Engineer: The target is a GntR family transcriptional regulator from Micromonosporaceae.

Target sequence: MHAIETAIESGELKPGDRLPSTAQLSDQYDCSPPTVRQALSRLQERGVLQGHQGRGVYVTEAPK

Starting minibinder sequence: SPDQRLHAKIKGQIIKGFSALLPIEGEILEAKAKGDDKKLRKLLRKLARKAGKVLKKYKKKIKKSSLSAKNKQELQALVIMKSIEFMIFINTNS

Predicted structure:
């Protein structure tokens, strides 16, 4: 709970940013890795995130 | 089934809880357009705090529910998905 407010205030997760690892997100959100992976998969399906094989998951770049 | 009905009920509550925050996004976009940086920062912190409270509320409600393990995981993923969407909005408009 506290971790999401901290991550938001730190400016993480801007367009083009690399997401924290599944393990880091599990800790930040106090939830299991499978739950994090399901949430990320849904965001990728919606085009909010994009995967780069071997390089992680990124916030989709969009015109500002 | 009772599990499916409870799942639908809690899902609706989660969606309503996060959707109630959408007017704050409108205020943020307005403050940004006017160049009111002090108000913009205050609204961004407000949205972060409220989204965190919604996340905490529904993670707890799902955990305490009688839902099947599968439906608990699905709703937890929904809550986290919504929280990340707000986080991206906040950071995009910072």
């Amino acid at each position: 709970m506290h971790a999401i407010e901290t991550a938001i205030e730190s400016g993480e997760l801007k367009p083009g940013d690399r997401l924290p690892s599944t393990a880091q997100l599990s800790d930040q959100y106090d939830c299991s890795p499978p739950t994090v992976r399901q949430a990320l998969s849904r965001l990728q399906e919606r085009g909010v995130l994009q995967g780069h094989q071997g390089r992680g998951v990124y916030v989709t770049e969009a015109p500002k | 089934s009772p599990d499916q009905r409870l799942h639908a009920k809690i899902k609706g509550q989660i969606i309503k809880g996060f959707s109630a925050l959408l007017p704050i996004e409108g205020e943020i976009l307005e403050a940004k357009a006017k160049g009111d940086d002090k108000k913009l920062r205050k609204l961004l912190r407000k949205l972060a705090r409220k989204a965190g409270k919604v996340l905490k509320k529904y993670k707890k409600k799902i955990k305490k529910s009688s839902l099947s393990a599968k439906n608990k995981q699905e709703l937890q993923a929904l809550v986290i998905m919504k929280s990340i969407e707000f986080m991206i909005f906040i950071n995009t408009n910072s």

Analyst: All structures here are computer models, and every effect on binding is predicted from them rather than measured.

Engineer: What does G52V/E74D do, with one mutation in the binder's second helix and one in its third?

Analyst: It is expected to be a stronger binder, and it becomes the template. Gly52 only grazes the target's Met1 and Ile4, whereas valine has a side chain to rest against the target's Glu5. Glu74 hardly reaches the target's Gln38 and Arg42, but the shorter aspartate forms a salt bridge and a backbone hydrogen bond with Arg42. Either mutation, or both, could account for the gain.

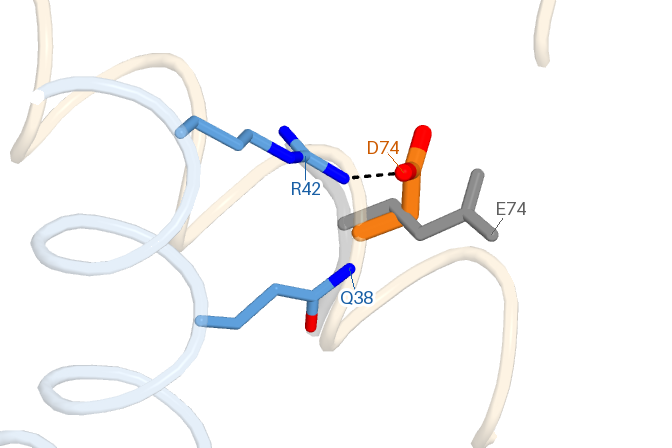
E74D beside the target's Gln38 and Arg42, with the old side chain in gray, the new one in orange and target residues in blue. Dashes in these pictures mark polar contacts in a single prediction; a bond that most other predictions lack is treated as absent in the text.

Engineer: How about Q73W/T92W, toward opposite ends of the third helix?

Analyst: A much weaker binder is expected. In the template, Gln73 touches the target's Thr35 and hydrogen bonds to its Gln38, while Thr92 sits against its Pro15. The mutant has no reliable bound arrangement, so I can only infer that one or both tryptophans are too bulky, or that the hydrogen bond is missed.

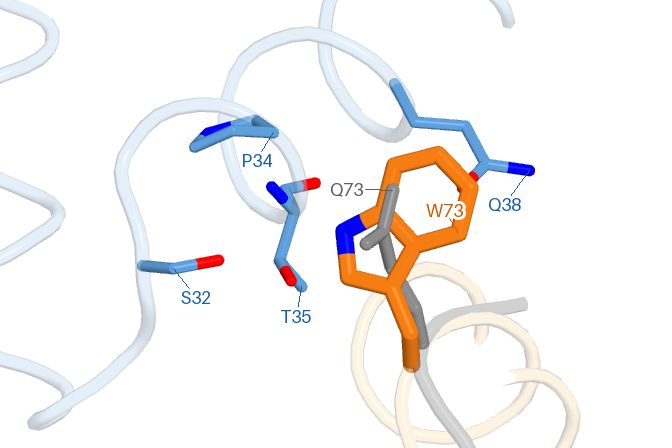
Q73W with the target's Pro34, Thr35 and Gln38.

Engineer: And L55A/E85W, in the second and third helices?

Analyst: That mutant is expected to bind far more weakly. The template's Leu55 lies against the target's Met1 and Tyr29, and Glu85 meets the target's Leu43 while pairing with its Arg46. The new contacts are uncertain, but alanine offers less hydrophobic surface and tryptophan cannot form a salt bridge, so both are plausible causes.

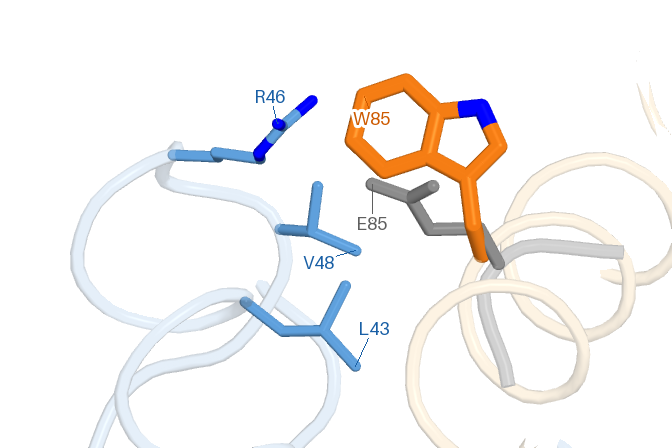
E85W near the target's Leu43, Arg46 and Val48.

Engineer: What happens with K82D/S83L, midway along the third helix?

Analyst: The prediction is a much weaker binder. Lys82 sits near a like charge, the target's Arg46, yet aspartate there finds no lasting partner. Leu83 touches the target's Tyr29, as serine does. Elsewhere, the binder's Leu55 and Ile84 both lose Tyr29, while its Gln73 gains the target's Pro34 and its Asp74 hydrogen bonds to the target's Gln38. Disturbed packing around the tyrosine may outweigh those additions, though neither mutation can be singled out.

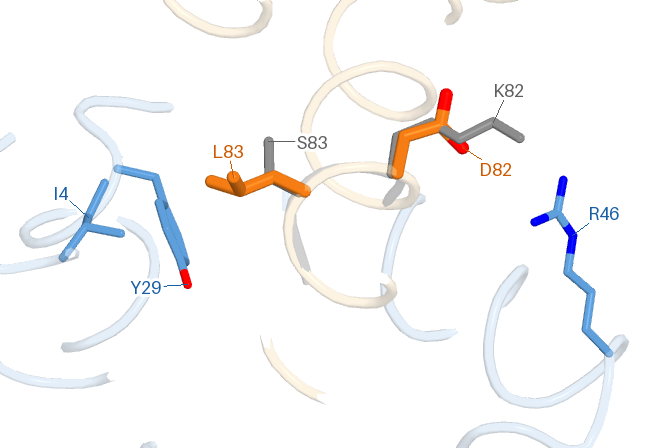
K82D/S83L with the target's Ile4, Tyr29 and Arg46.

Engineer: Farther along that helix, what about M87L/N91E?

Analyst: It is expected to be a far weaker binder. Met87 normally contacts the target's Ile8 and Leu13, and Asn91 lies against the target loop at Gly11 and Leu13. The mutant cannot be placed with any certainty. Branched leucine may fit less well than flexible methionine, or glutamate may be repelled by the target's nearby Glu12.

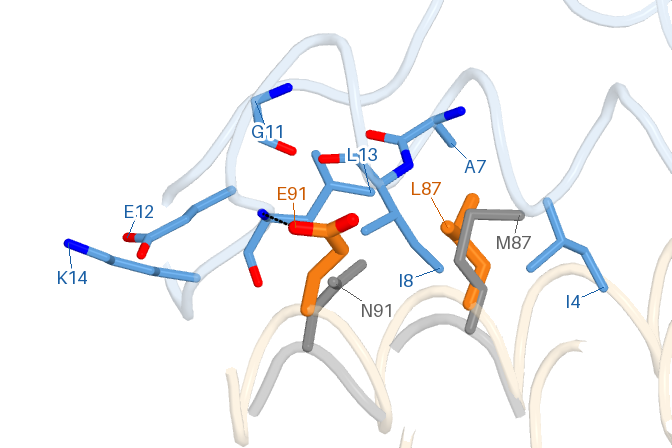
M87L/N91E beside the target's Ile8, Gly11, Glu12 and Leu13.

Engineer: How does I84V fare, also in the third helix?

Analyst: We expect a weaker binder. Ile84 reaches both Tyr29 and Leu43 on the target, while valine, one carbon smaller, keeps only Leu43. The binder's Leu55 picks up the target's Ile4, but apparently that does not make up for the lost hydrophobic bulk.

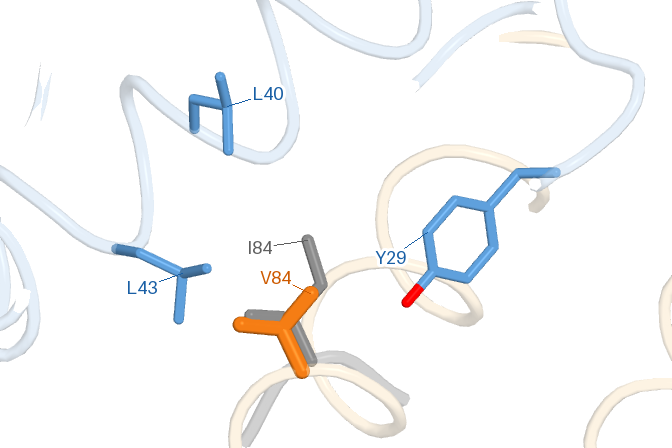
I84V among the target's Tyr29, Leu40 and Leu43.

Engineer: What about A77N, two turns earlier?

Analyst: Much weaker binding is expected. Ala77 holds its methyl group against Gln38 and Ala39 on a target helix. With asparagine, no dependable complex emerges, which suggests that the helices approach too closely here for a larger side chain.

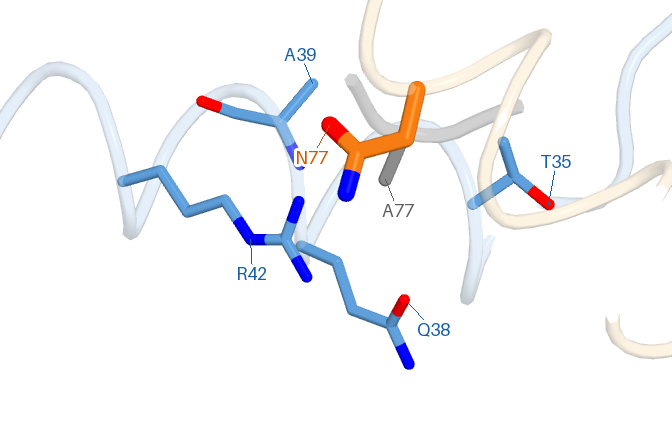
A77N with the target's Thr35, Gln38, Ala39 and Arg42.

Engineer: And A77W at the same position?

Analyst: This too is expected to be a much weaker binder. Tryptophan offers far more surface than alanine does to the target's Gln38 and Ala39, but the mutant's placement is unresolved. A shortage of room would explain both this result and the asparagine one.

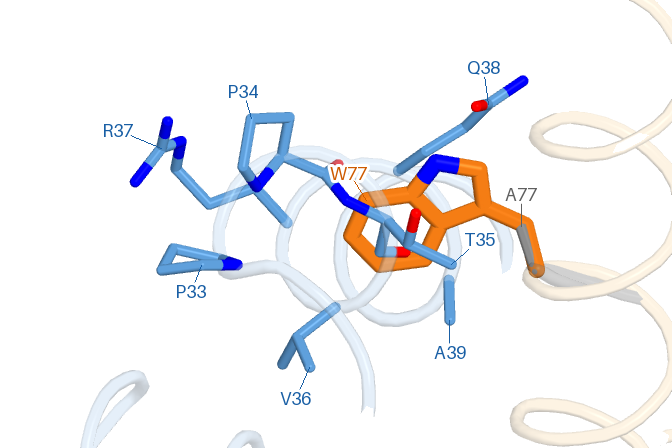
A77W overlaid on the template's pose, near the target's Thr35, Gln38 and Ala39.

Engineer: Back in the second helix, what does L55W do?

Analyst: It gives what is expected to be a weaker binder. Leucine touches the target's Met1 and Tyr29, whereas tryptophan retains only Tyr29. The binder's Lys59 also gives up its hydrogen bonds to the target backbone at Tyr29 and Asp30, gaining packing and a salt bridge with Asp30 instead. The broad, rigid ring seems to match this patch less well than leucine.

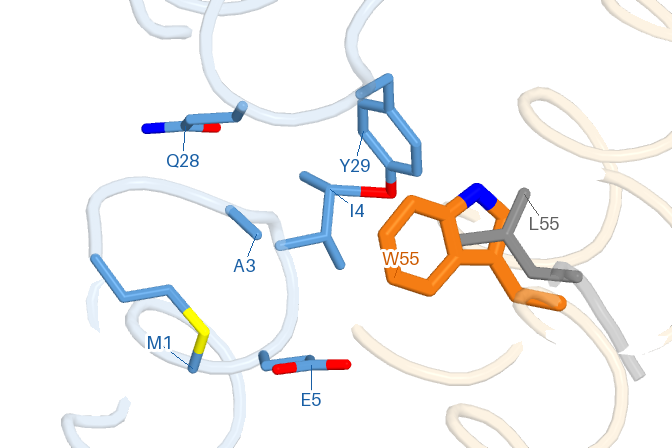
L55W beside the target's Met1, Ile4 and Tyr29.

Engineer: What is the outcome for L55F/N91Y?

Analyst: A far weaker binder is the expectation. Aromatic rings replace Leu55, at the target's Met1 and Tyr29, and Asn91, at its Gly11 and Leu13. Crowding is plausible at either site, but without a trustworthy bound structure, contacts cannot settle the cause.

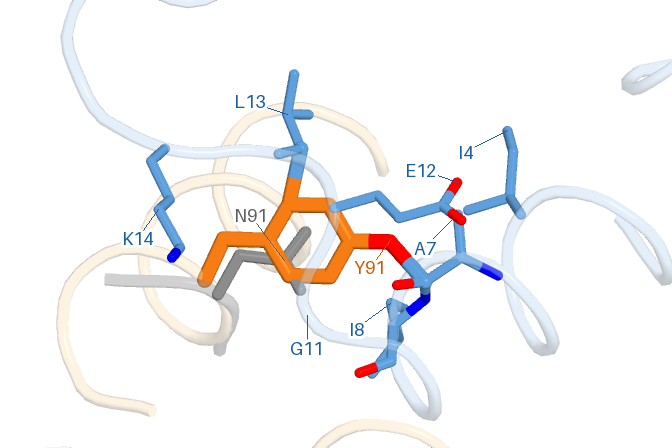
N91Y with the target's Gly11, Glu12, Leu13 and Lys14.

Engineer: How about K59I, in the second helix?

Analyst: This one is expected to be a stronger binder and is carried forward as the template. Isoleucine gives up lysine's hydrogen bonds to the target backbone at Tyr29 and Asp30, but keeps the target's Met1 and adds its Cys31. The binder's Lys63 now engages Asp30 through packing, a salt bridge and a hydrogen bond to its backbone. That division of hydrophobic and polar roles probably helps, even though the binder's Ile84 loses Tyr29.

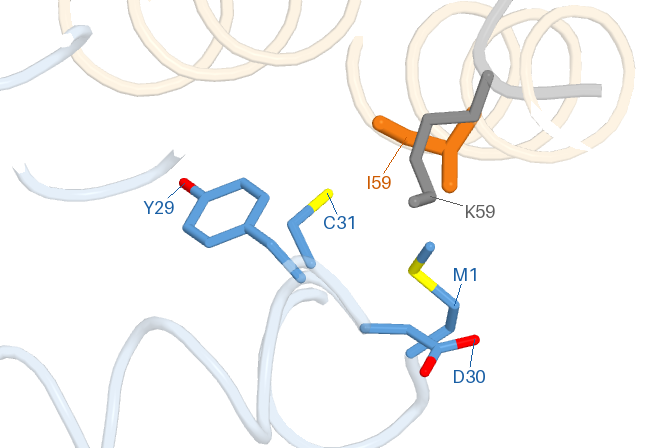
K59I near the target's Met1, Tyr29, Asp30 and Cys31.

Engineer: On that template, what does A77Y do?

Analyst: It is expected to bind much more weakly. Alanine's fit against the target's Gln38 and Ala39 gives way to an uncertain binding mode. Asparagine, tryptophan and tyrosine differ in chemistry but are all larger than alanine, so size is the likeliest problem.

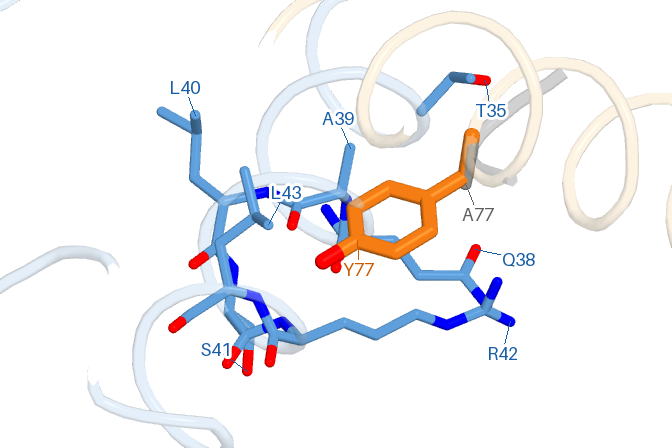
A77Y superimposed on the template's pose, with the target's Gln38, Ala39 and Arg42.

Engineer: And I80L, a turn along the third helix?

Analyst: A weaker binder is expected. Ile80 contacts the target's Tyr29, Cys31, Val36 and Ala39, and leucine keeps all but Cys31. The binder's Lys63, Gln76 and Ser83 also lose their packing against the target's Asp30, Cys31 and Tyr29, respectively. The two side chains are the same size, so the position of the branch appears to matter.

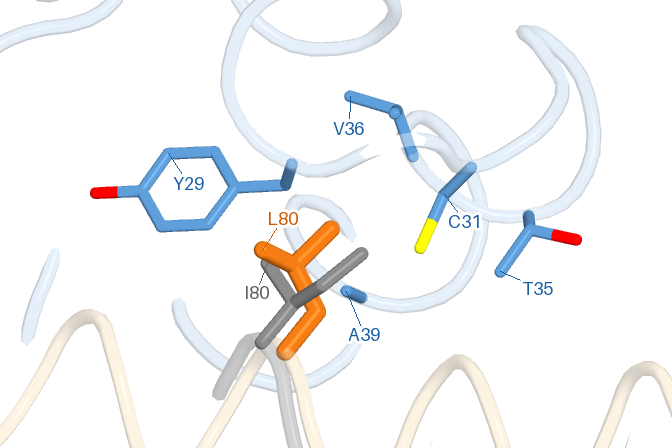
I80L among the target's Tyr29, Cys31, Val36 and Ala39.

Engineer: What does S83H do?

Analyst: The mutant is expected to be a stronger binder, making it the new template. Serine simply touches the target's Tyr29, while histidine both lies against it and hydrogen bonds to it. A polar ring may suit tyrosine's ring and hydroxyl well enough to offset two losses: the binder's Ile80 leaves the target's Val36, and Met87 leaves the target's Leu13.

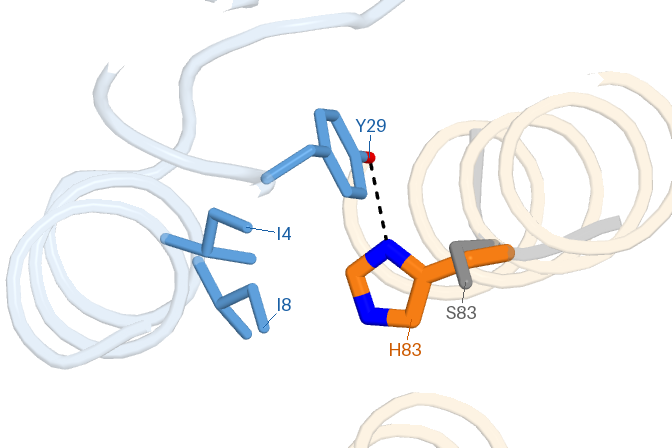
S83H beside the target's Ile4, Ile8 and Tyr29.

Engineer: What about Q76I/H83S, both in the third helix?

Analyst: That pair is expected to make a much weaker binder. Gln76 touches the target's Cys31, but isoleucine meets its Thr35 instead, and the binder's Ile59 also loses Cys31. The binder's Met87 and Ile90 gain the target's Leu13 and Ile8, respectively. Serine here keeps both packing and a hydrogen bond with the target's Tyr29, so that bond alone may not explain histidine's advantage. Removing the ring and loosening the contacts around Cys31 probably both contribute.

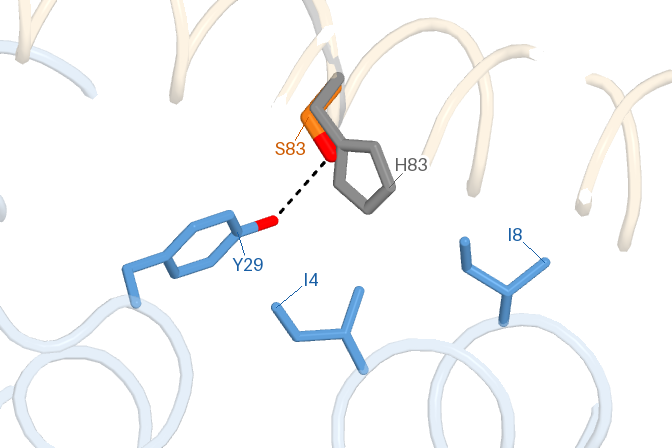
H83S with the target's Ile4, Ile8 and Tyr29.

Engineer: How does I84L compare?

Analyst: It is expected to bind about as well as the template, which stays unchanged. Leucine keeps isoleucine's contact with the target's Leu43 and adds its Tyr29, to no evident benefit. Taken with valine's result, this suggests that hydrophobic bulk matters more here than touching the tyrosine.

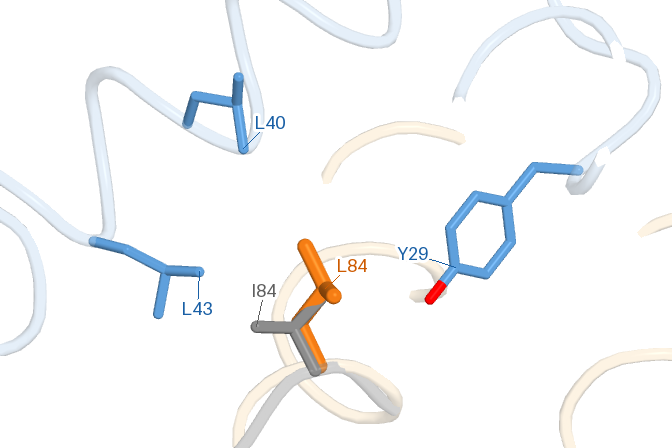
I84L near the target's Tyr29, Leu40 and Leu43.

Engineer: Which design is best overall?

Analyst: The one carrying G52V/K59I/E74D/S83H. It is expected to be a much stronger binder than the start, and its interface is modelled with confidence.

Its sequence is: SPDQRLHAKIKGQIIKGFSALLPIEGEILEAKAKGDDKKLRKLLRKLARKAVKVLKKYIKKIKKSSLSAKNKQDLQALVIMKHIEFMIFINTNS

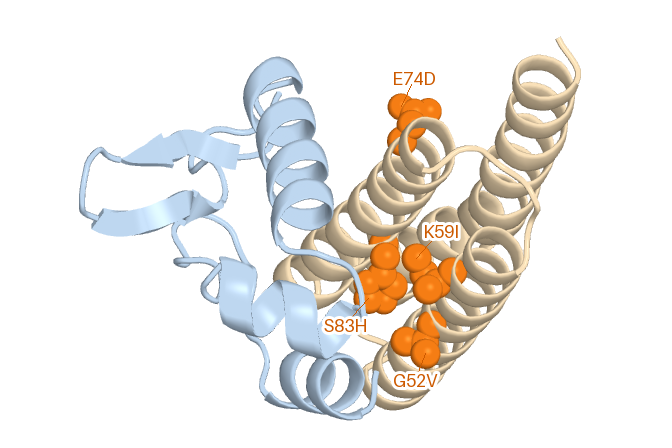
The whole final complex, with the target in pale blue, the binder in pale orange and the side chains of G52V/K59I/E74D/S83H as orange spheres.

Engineer: So what does this target want from a binder?

Analyst: The predictions favor aliphatic side chains around the target's Met1, Tyr29 and Cys31, supplied by the binder's Leu55, Ile59 and Ile80, along with His83 as a polar ring against Tyr29. They favor isoleucine or leucine at binder position 84, facing the target's Leu43, and a small alanine at 77, facing its Gln38 and Ala39. Around this core, the binder's Lys63, Asp74 and Glu85 pair with the target's Asp30, Arg42 and Arg46, and Val52 rests on the target's Glu5, though none of these is tested alone.

They disfavor larger residues at binder position 77, tryptophan at 55, leucine at 80 and valine at 84. Paired mutations also argue, less directly, for keeping the binder's Gln73, Gln76, Met87, Asn91 and Thr92. Overall, the predictions reward a matching shape more than added bulk.